# Fitting a nanobody to a helical face of 7,8-dihydroneopterin aldolase

An alanine-rich helix is an awkward surface to grip. Its methyl groups offer little relief, and the charged side chains around them are already well solvated by water. A binder must cover the shallow nonpolar surface while accommodating those charges. The target here, 7,8-dihydroneopterin aldolase from the PVC group of bacteria, presents such a face, and the binder is a nanobody.

Target sequence: MHDTDRLELLGLEVACIIGDLPEERGREQRLLVDVSLTCDLTAAGASDALRDTVDYAALAAAIRAELRAARCQMIERAAECVARVCLDDPRVRSVRVRVEKQGAVPGLRAAAVTVTRQRGGGPA

Starting nanobody: EVQLVESGGGLVQAGGSLRLSCAASGSISSFYAVGWYRQAPGKQRVVVASITNKGSTWYSNSVKGRFTISRDNAKNTVYLQMNSLKPEDTAVYYCWLWGDGDDFYWGQGTQVTVSS

Predicted starting complex, target first:
């Protein structure tokens, strides 16, 4: 029997190029990223050792660097990029990614997408 | 204020090795992470490796087991040891540094070409 444990990175702010408008292609905007990973945390819980769990500090740094490098047009693409980075860690079985862009529409606080991806599942 | 200069690229046969270096200069008060990304001709930029100020590493699956990132704090230099190189590793490799706060810096890139 397998229990599914989760590790979450909440409120990761990334300054990056995002959007398809000409003025957006030269101006950094902030994305808010939330990530929920399913992974087996049994060994880390027993050992109290960092190497037995997903290293969330290293993962957060990789996510930030990926979004800044990718210069995505669509927040859907940004979410896919984050999911790929997470799934490259072999301990991650699945990931739910929420990406939020504020100020996308006048009068709307934010636009957000949520994607769920699993190892060997959906497209990258 | 922070400048990153990559070196160590070149032409190498498949199966060979290269070591890339990234020297950081300027006003570095603190940083969170440094790493490498690459861009192959006509392809998206992808991050391949990173290391945090506490030494935690992350690697893309495409390079895991073959590439090793390391840091020499005394020299403000980051290294990428690339072993068992494949033609698909051909790309311009760029160093990046995530500094204090939101500061993020990129280098100019160094070309790596892997021939069969």
């Amino acid at each position: 029997m397998h229990d599914t444990d989760r590790l979450e990175l909440l409120g990761l702010e990334v300054a990056c190029i995002i959007g398809d408008l000409p003025e957006e292609r030269g101006r950094e905007q902030r994305l808010l990223v939330d990530v929920s990973l399913t992974c087996d945390l049994t060994a880390a819980g027993a050992s109290d050792a960092l190497r037995d769990t997903v290293d969330y500090a290293a993962l957060a740094a990789a996510i930030r660097a990926e979004l800044r490098a990718a210069r995505c047009q669509m927040i859907e693409r940004a979410a896919e990029c984050v999911a790929r980075v997470c799934l490259d860690d072999p301990r991650v079985r699945s990931v739910r990614v929420r990406v939020e862009k504020q100020g996308a529409v006048p009068g709307l606080r934010a636009a957000a997408v949520t994607v769920t991806r699993q190892r060997g599942g959906g497209p990258a | 204020e922070v400048q990153l200069v990559e070196s160590g690229g070149g032409l190498v046969q498949a199966g060979g090795s290269l070591r890339l270096s990234c020297a950081a200069s300027g006003s570095i008060s603190s940083f969170y992470a440094v790493g490498w990304y690459r861009q192959a001709p006509g392809k998206q930029r992808v991050v391949v490796a990173s290391i945090t100020n506490k030494g935690s590493t992350w690697y893309s699956n495409s390079v895991k087991g073959r590439f090793t990132i390391s840091r020499d704090n005394a020299k403000n230099t980051v290294y990428l040891q690339m072993n068992s190189l494949k033609p698909e590793d051909t790309a311009v490799y760029y160093c990046w540094l995530w500094g204090d706060g939101d500061d993020f810096y990129w280098g100019q890139g160094t070309q790596v070409t892997v021939s069969s």

All structures and binding effects described here are computed, and none has been measured. Residues are numbered sequentially along each chain rather than by an antibody scheme.

In the starting model, the nanobody's CDR2 meets the target around Asp55, Ala58, Ala62 and Val85. Its CDR3 covers target Ala61, Arg64, Ala65 and Arg68, and its framework reaches Glu66, Ala69 and Asp88. Each candidate is made from, and compared with, the baseline, meaning the best design so far.

## F104R

With F104R, predicted affinity falls. The binder's Phe104, in CDR3, lies against target Arg64, Ala65 and Arg68, whereas the arginine candidate has no reliable docked position. Trading a ring for a positive charge between two arginines probably sacrifices packing and adds repulsion.

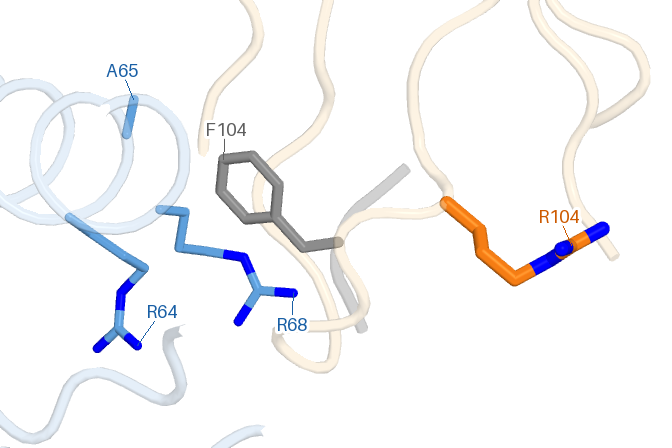
F104R, overlaid on the earlier design's pose, beside target Arg64, Ala65 and Arg68, with the old side chain gray, the new one orange and target residues blue. Here and below, any dashes link polar atoms that lie close in one sampled model; only those that persist from model to model count as bonds in the text.

## F104Y

F104Y brings a steep fall in predicted affinity. Tyrosine preserves the ring that covers target Arg64, Ala65 and Arg68, yet the complex can no longer be placed with confidence. The added hydroxyl may be crowded or lack a partner, though no contacts are available to confirm this.

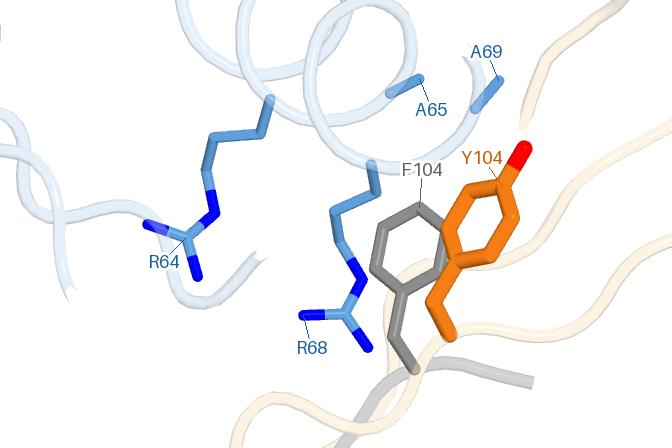
F104Y with target Arg64, Ala65, Arg68 and Ala69.

## S56T

Predicted affinity falls sharply with S56T. The binder's Ser56, in CDR2, hydrogen-bonds to target Asp55; with threonine, the binding geometry becomes uncertain. Since the hydroxyl is retained, the likelier difficulty is the extra methyl group, which could crowd the target or strain the loop.

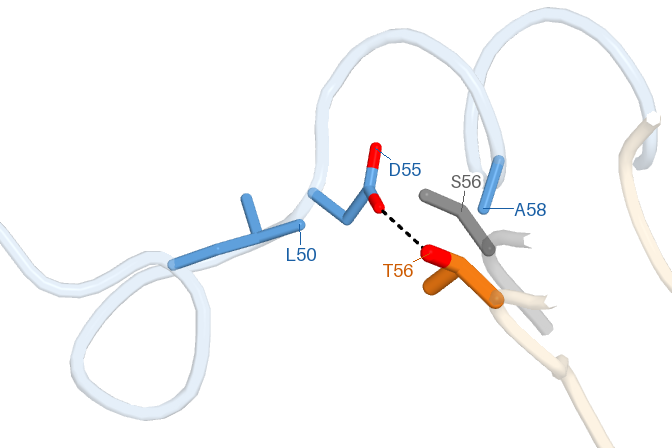
S56T near target Leu50, Asp55 and Ala58.

## F104G

For F104G, the fall in predicted affinity is large. Glycine removes the entire side chain that rests on target Arg64, Ala65 and Arg68, and no dependable pose emerges. Lost packing and a more flexible CDR3 are both plausible causes.

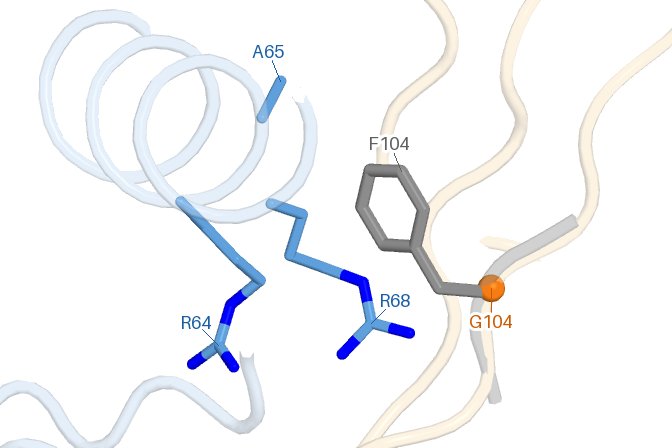
F104G, superimposed on the earlier design's pose, with target Arg64, Ala65 and Arg68.

## F104W

F104W raises predicted affinity. Tryptophan covers the same target residues as phenylalanine: Arg64, Ala65 and Arg68. Its broader, electron-rich indole probably makes better use of them, since it can meet both an alanine methyl and the flanks of the arginines.

The gain comes even though binder Asp102 loses its salt bridge to target Arg30 and binder Trp106 loses contact with target Ala69. This candidate becomes the baseline.

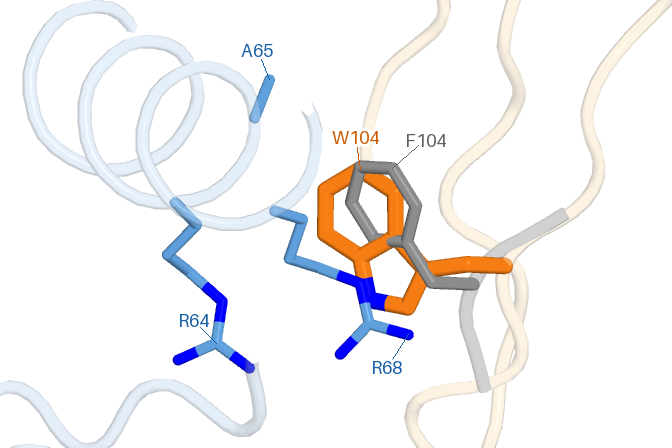
F104W with target Arg64, Ala65 and Arg68.

## W104L

With W104L, predicted affinity falls a long way. The indole's contacts with target Arg64, Ala65 and Arg68 give way to an unresolved binding mode. Leucine is hydrophobic but smaller and without a flat aromatic face, which suggests that nonpolar character alone is insufficient here.

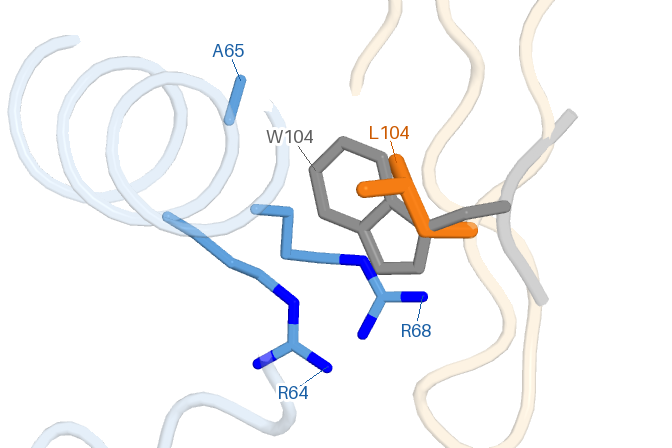
W104L beside target Arg64, Ala65 and Arg68.

## S50N

Predicted affinity rises with S50N. The binder's Ser50, in CDR2, only grazes target Ala62. Asparagine packs against that residue and hydrogen-bonds to the backbone of target Ala58. Alanine side chains offer no polar partner, but their small size leaves the backbone accessible, and the longer amide appears to exploit this.

Binder Trp58 also gains packing on target Ala58 relative to the baseline, while binder Val47 loses it on Ala65. The new baseline carries S50N/F104W.

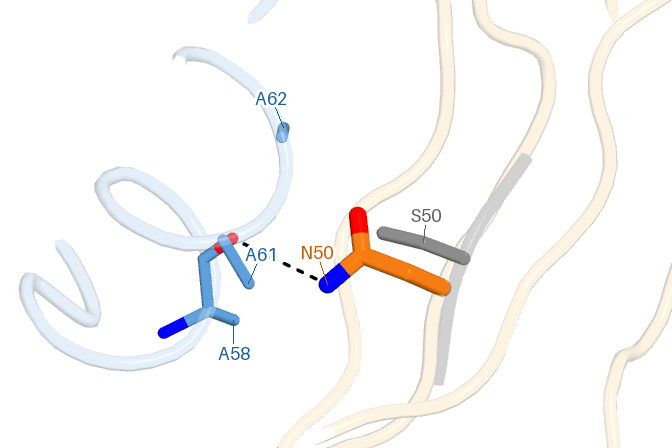
S50N with target Ala58, Ala61 and Ala62.

## T57S

T57S leaves predicted affinity essentially unchanged. Threonine and serine at this CDR2 position both merely brush target Asp55 and Ala58, so the deleted methyl seems to contribute little. The baseline keeps Thr57.

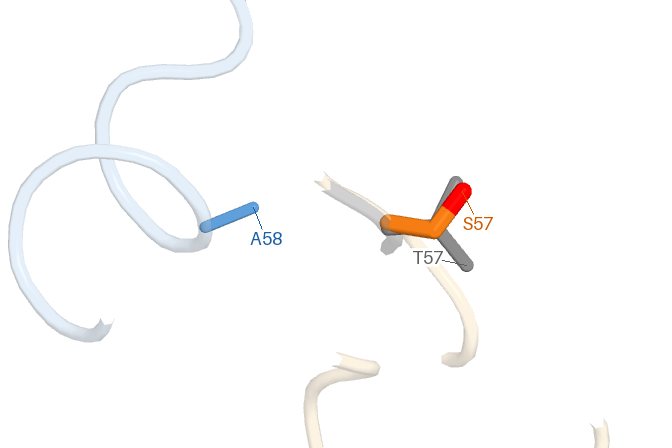
T57S near target Ala58.

## N50G/S56F/W104H

Together, N50G/S56F/W104H cause a large fall in predicted affinity. Glycine removes the amide bonded to the target's Ala58 backbone, phenylalanine replaces the hydroxyl bonded to Asp55, and histidine offers a smaller, more polar ring to Arg64, Ala65 and Arg68. The candidate cannot be docked convincingly, and the loss cannot be assigned to any one substitution.

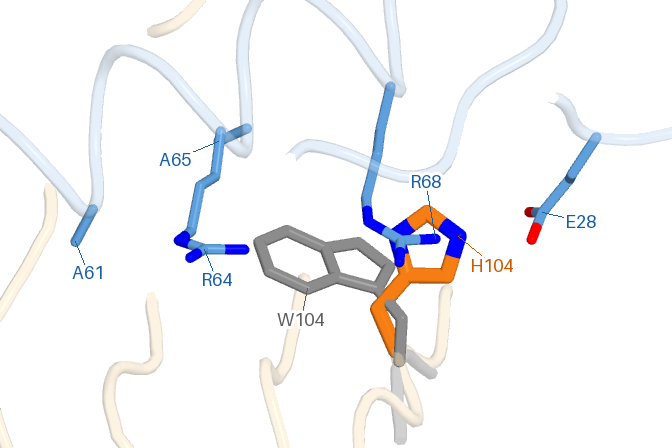
W104H, laid over the earlier design's pose, with target Glu28, Ala61, Arg64, Ala65 and Arg68.

## N50H

N50H makes predicted affinity fall steeply. Histidine keeps the hydrogen bond to the target's Ala58 backbone and extends the packing from Ala62 to Ala58 and Ala61. Binder Val47 also regains target Ala65.

However, binder Trp58 loses both its packing on target Ala58 and its hydrogen bond to the Val85 backbone. The bulkier ring may be displacing this neighbor. A substitution can add contacts of its own and still leave a poorer interface.

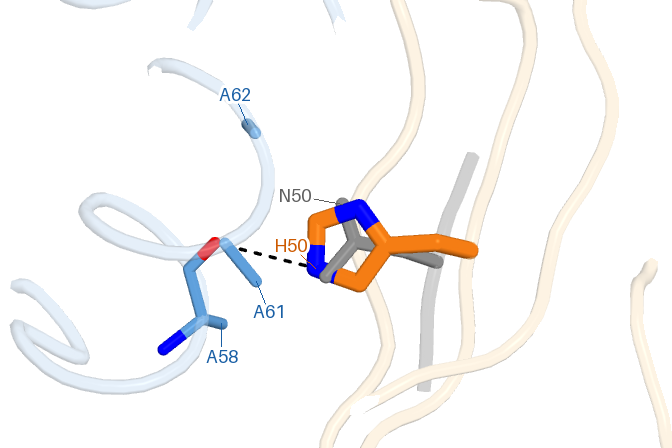
N50H with target Ala58, Ala61 and Ala62.

## Y59F

Predicted affinity holds about level with Y59F. With or without its hydroxyl, this CDR2 ring makes only glancing contact with target Asp88. Binder Asn50 loses its packing on target Ala62 at no evident cost. Tyr59 stays in the baseline.

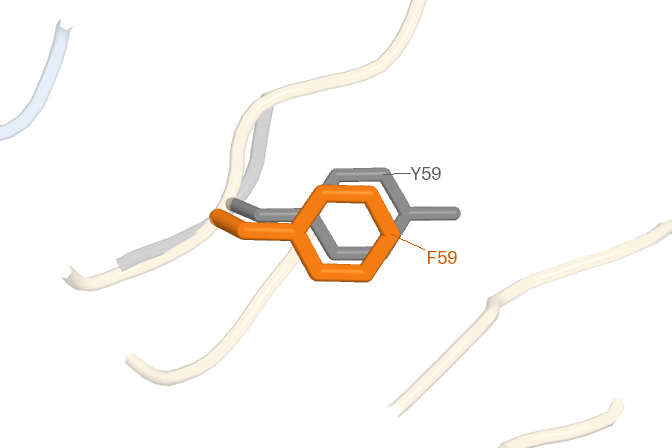
Y59F, with no target residue near enough to be drawn.

## N50G/S56A/D102S

For N50G/S56A/D102S, predicted affinity falls markedly, and the pose is left in doubt. The substitutions remove the groups that hydrogen-bond to the target's Ala58 backbone and Asp55, along with the CDR3 carboxylate that pairs with target Arg30 and Arg64 in the current baseline. Their individual costs cannot be separated.

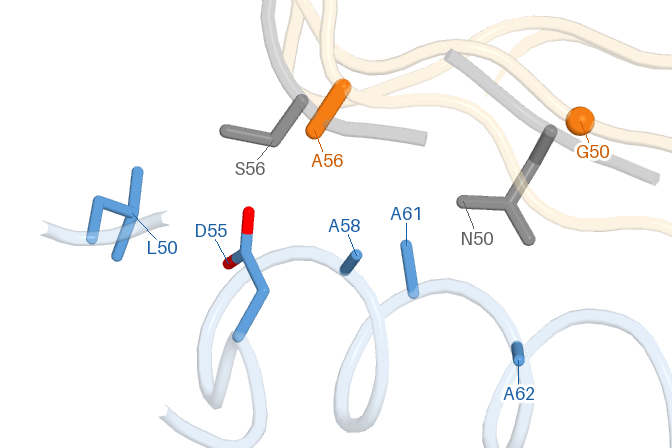
S56A and N50G with target Leu50, Asp55, Ala58, Ala61 and Ala62.

## T52I

T52I makes no appreciable difference to predicted affinity. At this CDR2 position, isoleucine packs on target Ala57 and Ala58 just as threonine does, and binder Asn50 picks up a contact with target Ala61. Both side chains branch at the beta carbon, so shape may matter more than the hydroxyl. The baseline retains Thr52.

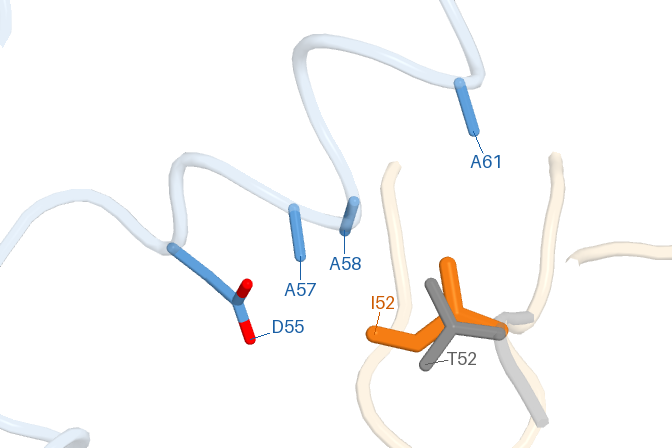
T52I with target Asp55, Ala57, Ala58 and Ala61.

## T52P

A large fall in predicted affinity follows T52P. Proline still touches target Ala58 but loses Ala57. Elsewhere, binder Asn50 comes off target Ala62, and binder Trp58 loses its hydrogen bond to the target's Val85 backbone. Proline restricts the main chain and lacks an amide hydrogen, so it may distort CDR2 beyond the substituted position.

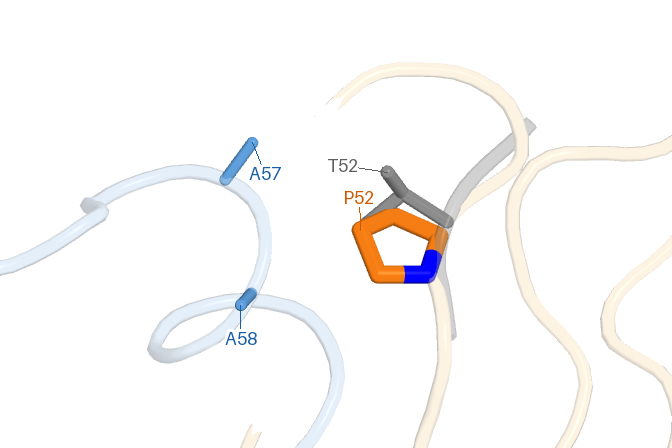
T52P beside target Ala57 and Ala58.

## N50Y

With N50Y, predicted affinity falls heavily. Asparagine's close fit against target Ala58 and Ala62 is replaced by no well-defined complex at all. Taken with the histidine result, this suggests that the space between CDR2 and the helix is too tight for a ring.

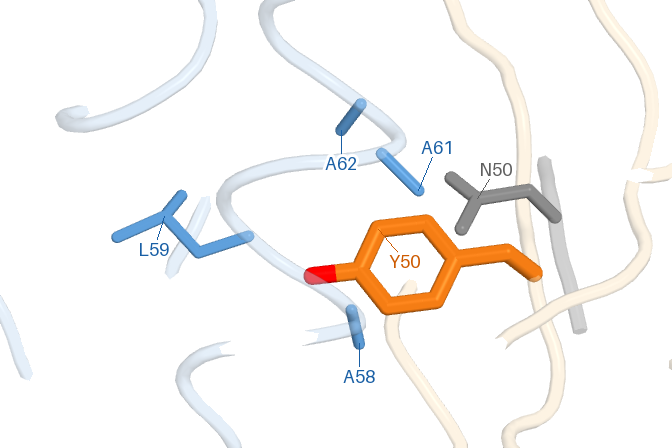
N50Y with target Ala58, Leu59, Ala61 and Ala62.

## D102G

Predicted affinity falls far below the baseline with D102G. The binder's Asp102 forms salt bridges with target Arg30 and Arg64, whereas glycine makes no persistent contact. Binder Asn50 also loses its packing on target Ala62.

Binder Val47 regains target Ala65, and binder Arg45 is no longer close to the like charge of target Arg71, but these changes do not compensate. An acid appears valuable beside this arginine cluster, although glycine may also loosen the loop.

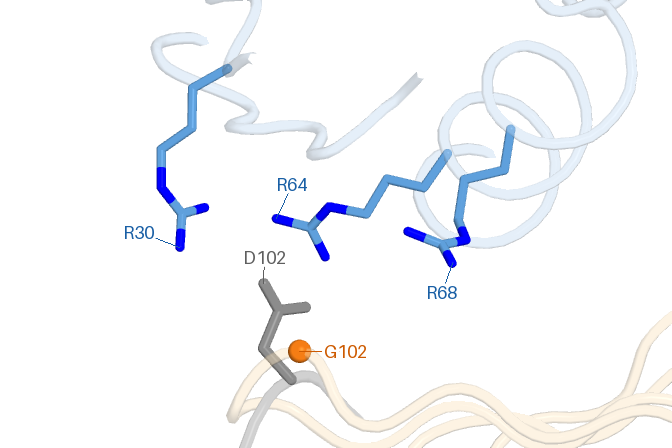
D102G with target Arg30, Arg64 and Arg68.

## W58F

W58F lowers predicted affinity. The binder's Trp58 packs on target Ala58, Leu59, Ala62 and Val85 and hydrogen-bonds to the Val85 backbone. Phenylalanine keeps those packing partners and adds target Asp88, but has no ring NH to donate the bond.

That missing bond is the likeliest cause. The fall occurs even though binder Val47 regains target Ala65 and binder Arg45 separates from target Arg71.

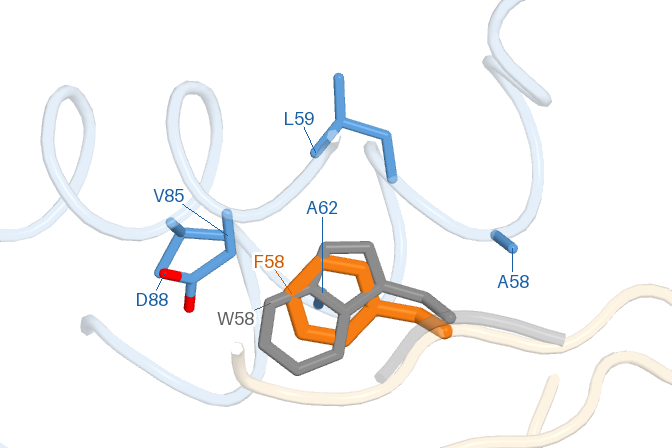
W58F with target Ala58, Leu59, Ala62, Val85 and Asp88.

## K54G/S56G/D100P

With K54G/S56G/D100P, predicted affinity rises. Binder positions 54, in CDR2, and 100, in CDR3, make no lasting target contact before or after. Gly56 gives up serine's hydrogen bond to target Asp55 and only skims Asp55 and Ala58, while binder Val47 regains target Ala65.

These contacts do not readily explain the gain. The glycines might ease the CDR2 turn and proline might stiffen CDR3, but no substitution can be credited alone. All three enter the baseline.

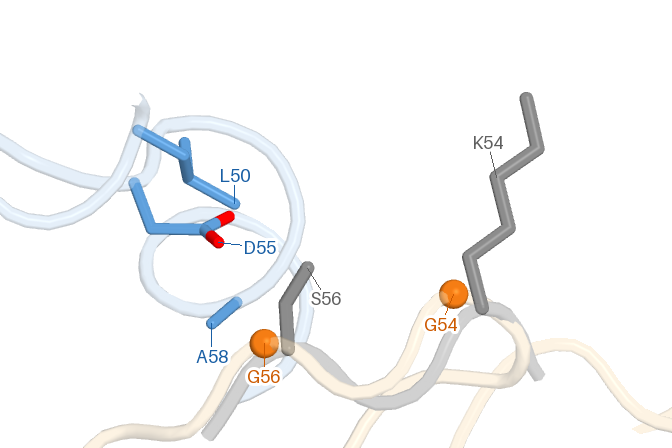
S56G and K54G with target Leu50, Asp55 and Ala58.

## The resulting design

The best design carries S50N/K54G/S56G/D100P/F104W. Its predicted affinity is far above that of the starting nanobody, and its interface is modelled with confidence.

Final nanobody: EVQLVESGGGLVQAGGSLRLSCAASGSISSFYAVGWYRQAPGKQRVVVANITNGGGTWYSNSVKGRFTISRDNAKNTVYLQMNSLKPEDTAVYYCWLWGPGDDWYWGQGTQVTVSS

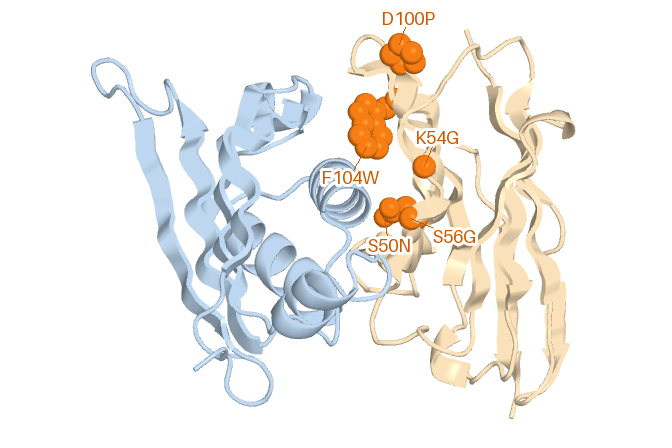
The whole final complex, with the target pale blue, the binder pale orange and side chains that differ from the start shown as orange spheres.

## What the target asks of a binder

The predictions favor broad aromatic faces over the alanine-rich helix. Tryptophan is the best residue tried at binder position 104, against target Arg64, Ala65 and Arg68. It is also preferred to phenylalanine at position 58, where it combines packing with a hydrogen bond to the target's Val85 backbone. Binder Trp96, Trp98, Trp106, Tyr37 and Val47 extend the modelled packing, though none is varied here.

Polar groups are favored where they have suitable partners. Binder position 50 prefers a compact amide, and in the final model Asn50 bonds to the backbone of both target Ala58 and Ala62. Position 102 favors an acid, whose partner shifts among the target's arginines and ends as Arg68. Position 52 accepts either threonine or isoleucine, and conservative changes at 57 and 59 matter little. At position 56, the hydrogen bond to target Asp55 is dispensable, at least when glycine arrives together with Gly54 and Pro100.

The predictions argue against rings at binder position 50, proline at 52, threonine at 56, glycine at 102, and arginine, tyrosine, leucine or glycine at 104. Overall, they favor flat packing on the alanines, hydrogen bonds to the accessible backbone and a negative charge beside the arginines.